Reading replacements in a minibinder against a bacterial protein

The target is a heme-degrading domain-containing protein from an unclassified Microbacterium.

Target sequence: MGADSGVEKTLAEVIAQEEELRFDAFGYEDAYVAGTRMIELARSRDQAVAVSIVFGAQRVFHAARAGTRVENDLWLERKIRTVGSYAQSTYRVGLSFRLRGADFRSTNWHEPNDFAPFGGGFPIRVGELLVGVAAASGLAEADDHALVVEGLRALRER

Starting binder: MDVEEALKGGDKKAMIANLRWFVRLNKKYPHVRPTLRRQLKALKKKYGDDPAFQDVIREIEEALAQ

Predicted structure:
């Protein structure tokens, strides 16, 4: 299989995760539970990662592990903004550009330094409505993405 | 705190806050307009008669009219 085949497979998996992780409701306690799970997993794996969950402009969860820096917060903001702009996970956005052979940074209707088309930002949806974003920064993009998915899945296992 | 109570009571505030965030993004990043339009359609279909959403519906409509 070529590189495009691997990208297509990963993209399909990410789209499926977005469909799986749609909620009937999502409030402040859900953000606390999911965010806490992400940090507990990161701690058990000795990962240097920062995690944020926002409802629009309101930060409702944030934790940073030792080894992270202020740049991780800047990347969290870019990932959050990317989810807000596309209503898709940041991994999906980045993989979609790669599959089309398009360069995210050369799109002049974007301000590329404001966005992060790399895994780790994930939409929180109630039905069809985007109500928030969960994001991680500090790991490889696939690992940032997976951490957020695993944290959100904890809500489904309750 | 009861998770069911939080889910039931807090969701409208979170939805409204995120919709207002979309309005702010639309002002700065024009590519958000198609997403915002879809959100408005879904919002009006499900919550068009809900008093809690009327101000934000008006805000979105005003943003899309510009």
């Amino acid at each position: 299989m070529g590189a495009d085949s691997g990208v297509e497979k990963t993209l399909a998996e990410v789209i499926a995760q977005e469909e799986e992780l749609r909620f009937d409701a999502f409030g402040y306690e859900d953000a606390y539970v999911a965010g806490t799970r992400m940090i507990e997993l990161a701690r058990s794996r000795d990962q240097a990662v920062a995690v944020s969950i926002v409802f629009g402009a309101q930060r409702v969860f944030h934790a940073a592990r030792a080894g992270t820096r202020v740049e991780n917060d800047l990347w969290l903001e870019r990932k959050i903004r990317t989810v807000g702009s596309y209503a898709q996970s940041t991994y999906r956005v980045g993989l979609s550009f790669r599959l089309r052979g398009a360069d995210f940074r050369s799109t002049n209707w974007h301000e590329p330094n404001d966005f992060a088309p790399f895994g780790g930002g994930f939409p929180i949806r109630v039905g069809e409505l985007l109500v928030g974003v969960a994001a991680a920064s500090g790991l490889a993009e696939a690992d940032d993405h997976a951490l957020v998915v695993e944290g959100l899945r904890a809500l489904r296992e309750r | 705190m009861d998770v069911e109570e939080a889910l039931k009571g807090g969701d409208k505030k979170a939805m409204i806050a995120n919709l207002r965030w979309f309005v702010r993004l639309n002002k700065k990043y024009p590519h958000v307009r198609p997403t915002l339009r879809r959100q408005l359609k879904a919002l009006k279909k499900k919550y068009g008669d809900d008093p809690a959403f009327q101000d934000v519906i008006r805000e979105i409509e005003e943003a899309l009219a510009q």

Every structure and outcome here is a computer prediction, with nothing measured in a lab.

Q: Would you expect the binder replacements K28->R and Q39->M to loosen its hold on the target?

A: Yes, the predicted hold loosens, and the mutant cannot be placed reliably. Binder K28 only grazes target E111 and D114, but Q39, in the second helix, hydrogen-bonds to the backbone of target E128 and L130. Methionine cannot do that, a plausible cause, though the effects are not separated. The starting design remains the baseline.

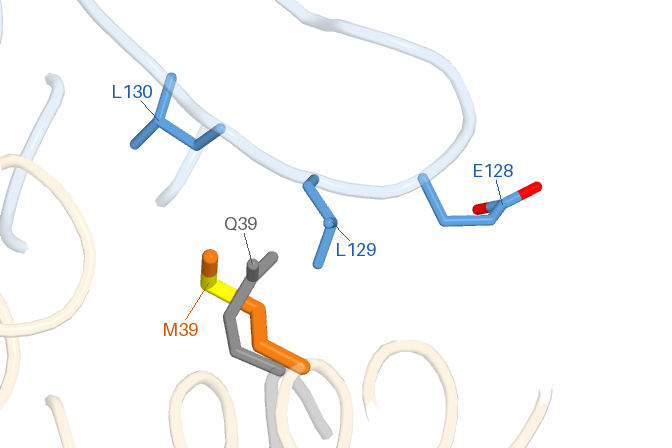
Q39->M near target E128, L129 and L130, with the old side chain gray, the new one orange and target residues blue. Dashes in these pictures mark polar contacts in a single prediction; the description keeps to bonds found in a majority of the models.

Q: How would you describe the impact of A6->T and L25->F on binding?

A: Negligible, by prediction. Both sit in the binder's first helix. Position 6 stays off the interface, while phenylalanine at 25 trades contact with target G84 for R81. The baseline stays.

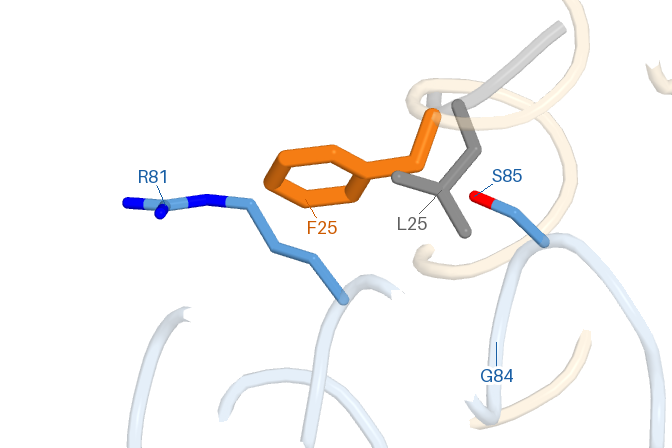
L25->F beside target R81, G84 and S85.

Q: Is the Q39->V, A42->V mutant worse at binding than the baseline?

A: Yes, it is predicted to be worse, with no dependable bound position. Valine lacks the amide that ties Q39 to the target backbone, and adds bulk at 42, where alanine just brushes target E128 and L129. Either could matter, and neither is kept.

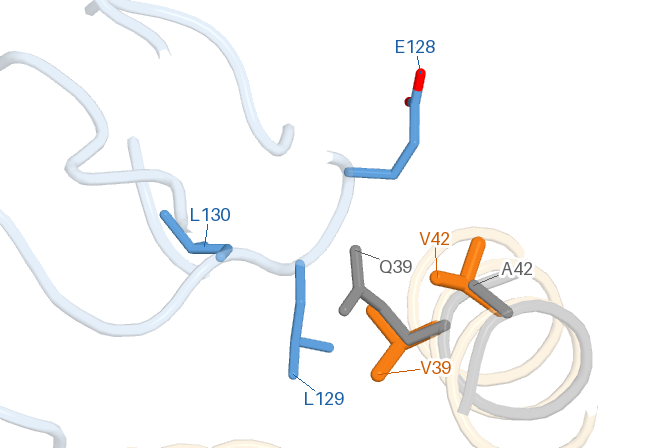
Q39->V and A42->V near target E128, L129 and L130.

Q: In what direction, if any, would W21->L and H31->W move binding?

A: Downward, in the prediction, and the placement becomes uncertain. Binder W21 covers target G56, I80, G84 and V133, while H31 lies against target S85, Y86, W109 and F115. Leucine may be too small for the first site, or tryptophan too large for the second. Both are dropped.

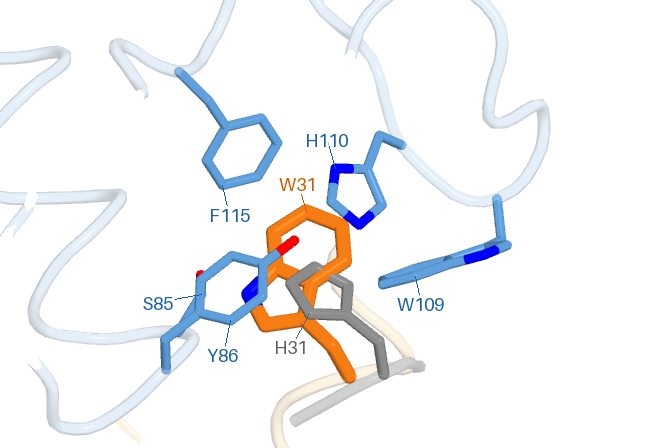
H31->W, overlaid on the earlier design's pose, among target S85, Y86, W109, H110 and F115.

Q: Would you expect N18->A and H31->F to weaken the binder's grip?

A: No, the modelled grip tightens, and this mutant becomes the baseline. Alanine at 18 gives up a hydrogen bond to the backbone of target L130 but still touches V131. Phenylalanine at 31 keeps target S85, Y86 and F115, losing W109. A nonpolar ring may suit these aromatic neighbors, though either replacement could supply the gain.

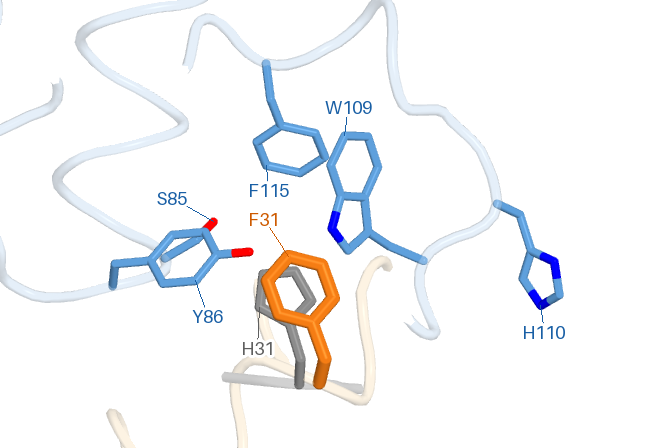
H31->F among target S85, Y86, W109, H110 and F115.

Q: What impact would D11->K and L25->F have?

A: A strongly negative one is predicted, with no reliable pose, so the baseline holds. Binder D11 accepts a hydrogen bond from the backbone of target G27, which lysine's side chain cannot do. Since L25->F was tolerated earlier, suspicion falls on the lysine, although the background differs.

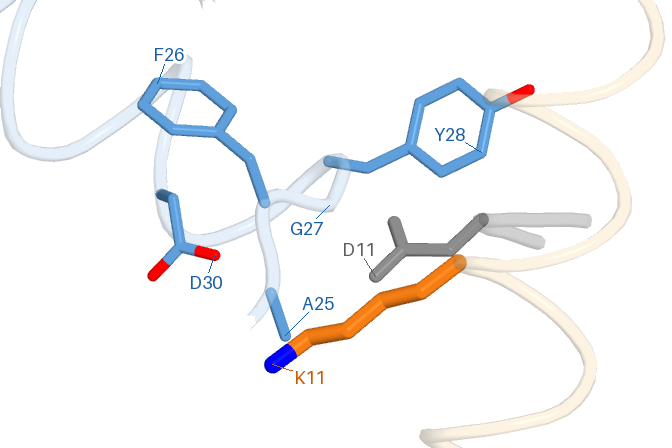
D11->K beside target A25, F26, G27, Y28 and D30.

Q: Does the A17->Q mutant bind worse than the baseline?

A: No, it is predicted to bind far better, and it becomes the baseline. Alanine at this first-helix position makes no lasting contact. Glutamine reaches across to hydrogen-bond with target Q58 and the backbone of F55, which probably explains the gain.

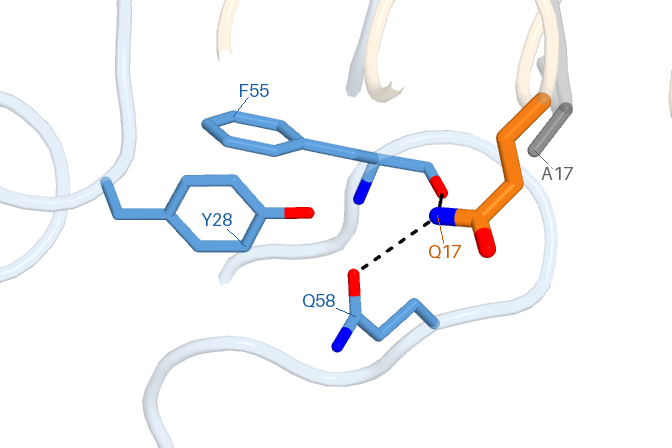
A17->Q near target Y28, F55 and Q58.

Q: Which way, if any, would F22->D and Q39->F shift binding?

A: Sharply downward, by computation, leaving the pose unresolved. Binder F22 rests on target G84 and L130, where aspartate would put a charge against nonpolar surface. Phenylalanine at 39 also removes the amide that bonds to the target backbone. Neither is carried forward.

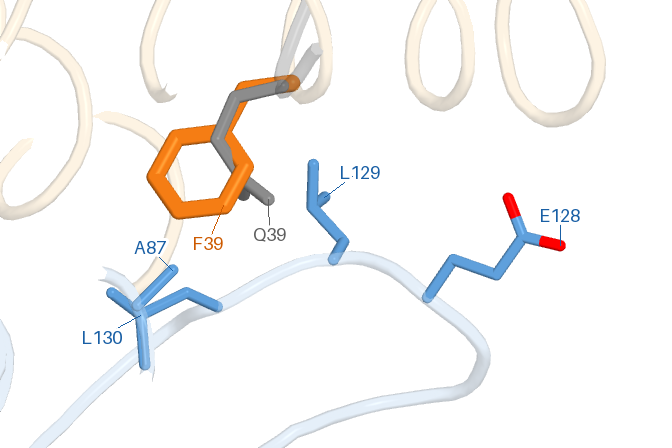
Q39->F, overlaid on the earlier design's pose, near target A87, E128, L129 and L130.

Q: Would you expect Q17->H to loosen the hold?

A: Yes, the predicted hold loosens. Histidine loses the bonds to target F55 and Q58, and binder T35 leaves target S85. Polarity alone seems insufficient: glutamine's reach and flexibility probably matter. Q17 stays.

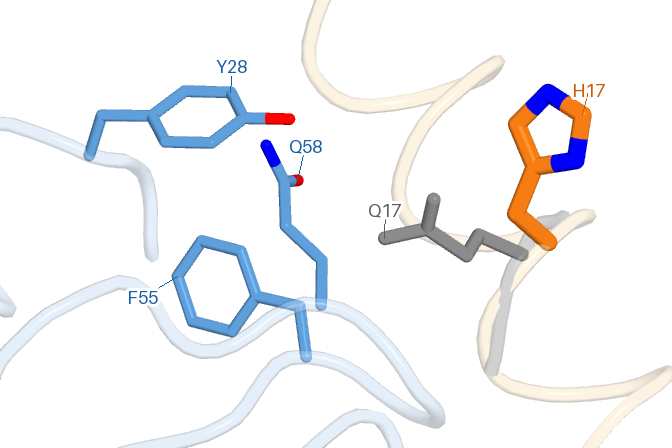
Q17->H near target Y28, F55 and Q58.

Q: How would you describe the effect of A18->Q and Q39->T?

A: Strongly negative, the prediction says, so both are discarded. Glutamine at 18 gains a hydrogen bond to the backbone of target G56, but threonine at 39 loses the backbone bonds and only skims target L129. Binder F22 also leaves target G84 and L130, and T35 leaves target S85. The new bond apparently cannot offset these losses.

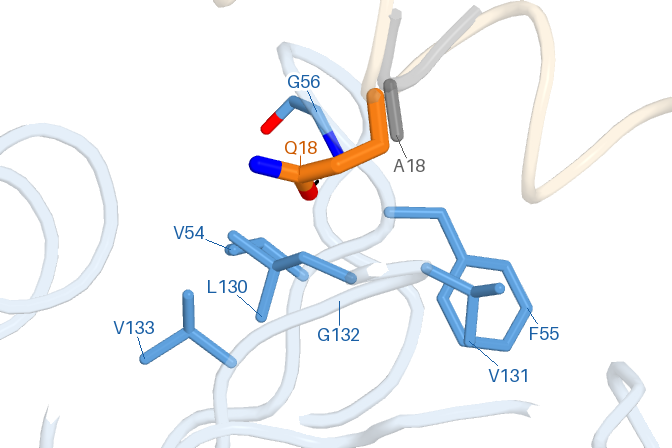
A18->Q among target F55, G56, L130, V131 and their neighbors.

Q: Is the A14->Y, A18->Y mutant a poorer binder than the baseline?

A: Yes, poorer by prediction, and it is set aside. Both tyrosines add contacts around target F55 and V131, and Y14 hydrogen-bonds to the backbone of target F26. Yet binder W21 loses target I80, and Q39 loses target E128 and L129. The bulky rings may push the binder out of its seat.

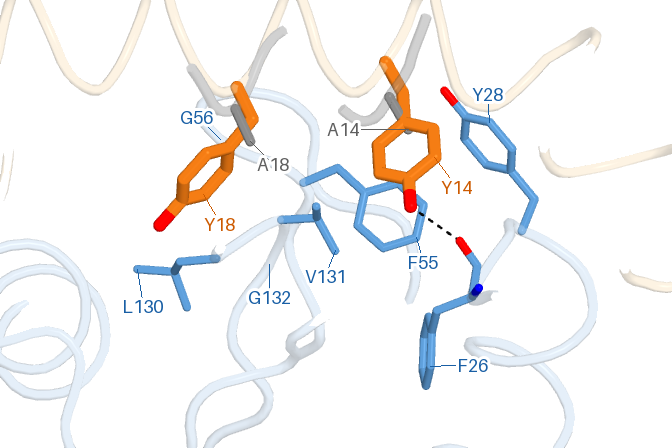
A14->Y and A18->Y among target F26, Y28, F55, G56, L130, V131 and G132.

Q: In what direction, if any, would V32->L move binding?

A: Steeply downward, as modelled, so valine stays. Leucine, in the second helix, still touches target S85, but binder F31 loses target S85 and Y86 while gaining W109, and T35 loses S85 too. The longer side chain probably props this helix away from the surface.

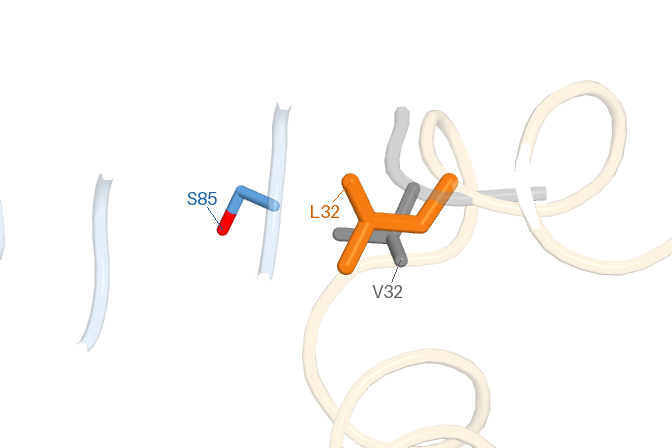
V32->L beside target S85.

Q: Would you expect W21->Q to relax the binder's hold?

A: Yes, the predicted hold weakens greatly, and no convincing pose remains. The tryptophan spans target G56, A57, I80 and G84. Glycines leave room for a broad, flat ring, which a slim, polar glutamine presumably cannot replace. W21 stays.

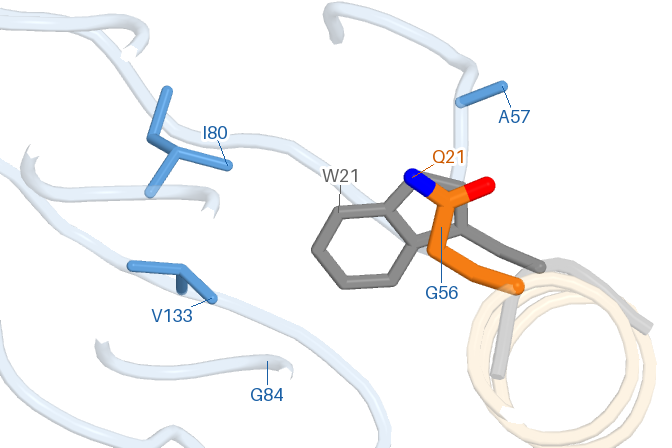
W21->Q among target G56, A57, I80, G84 and V133.

Q: What is the likely impact of N26->E and V32->S?

A: Positive, by prediction, making this the new baseline. Position 26 has no persistent target contact either way. Serine at 32 keeps touching target S85, while binder Q39 loses its bond to target E128 and its contact with L129. The contacts don't explain the gain, though a small residue at 32 fits the leucine result.

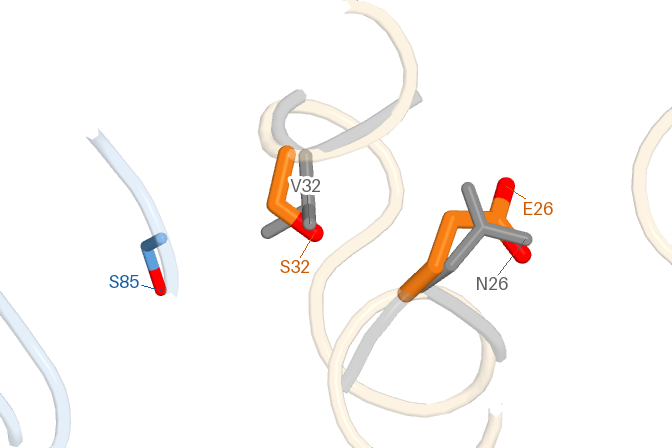
V32->S and N26->E, with target S85.

Q: Is the F22->Y, K46->I mutant worse at binding than the baseline?

A: No, they are predicted to be comparable, and the baseline stands. Tyrosine keeps the ring against target G84 and L130 and adds a hydrogen bond to the backbone of G132. Position 46 only skirts the target near V126, before and after. The extra bond brings the pair no evident benefit.

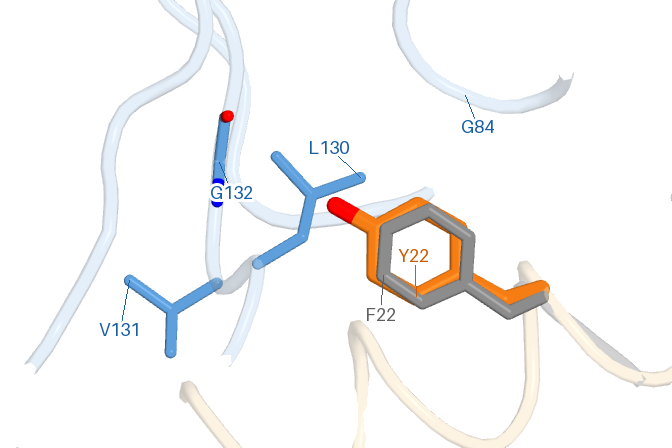
F22->Y near target G84, L130, V131 and G132.

Q: Which way, if any, would A14->I move binding?

A: Upward, in the prediction, and it is kept. Alanine here touches target Y28, whereas isoleucine also reaches F55 and V131. Binder M15 gains target L129 and W21 gains V133, while contacts shift around Q39. A branched nonpolar side chain seems to fill this hydrophobic patch without the disruption seen with the paired tyrosines.

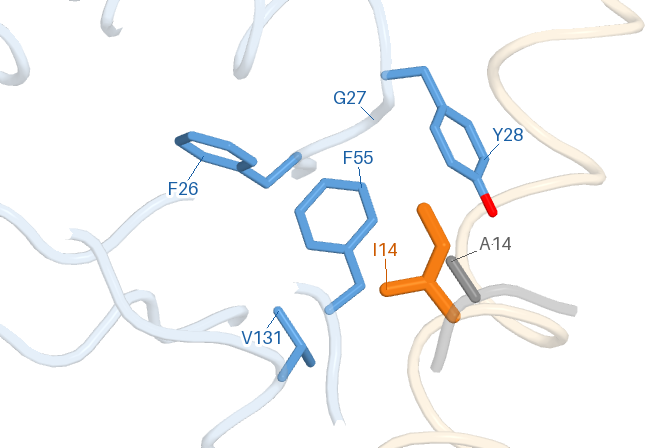
A14->I among target F26, G27, Y28, F55 and V131.

The best design carries A14->I, A17->Q, N18->A, N26->E, H31->F and V32->S. It is predicted to bind far better than the start, with a confidently modelled interface.

Final binder: MDVEEALKGGDKKIMIQALRWFVRLEKKYPFSRPTLRRQLKALKKKYGDDPAFQDVIREIEEALAQ

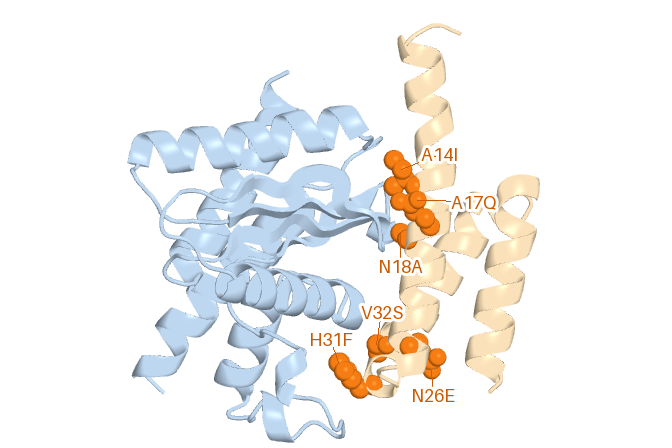
The final complex, with the target pale blue, the binder pale orange and side chains that differ from the start as orange spheres.

So what does this target want? On the binder's first helix, the predictions favor tryptophan at 21 over target G56, I80 and G84, glutamine at 17 bonding to target F55 and Q58, and isoleucine at 14 against target Y28, F55 and V131. Single replacements support each of these. Paired ones suggest keeping D11, a small residue at 18 and an aromatic ring at 22.

On the second helix, they favor phenylalanine at 31 among the target's aromatic residues, a small side chain at 32, and glutamine at 39 bonding to the backbone of target L130, with the evidence again mostly from pairs. Binder M15, Y29, L43 and Y47 also line the interface but go untested.

The predictions argue against shrinking W21, lengthening the side chain at 32, giving up the amides at 17 and 39, and adding bulky contacts that cost existing ones elsewhere.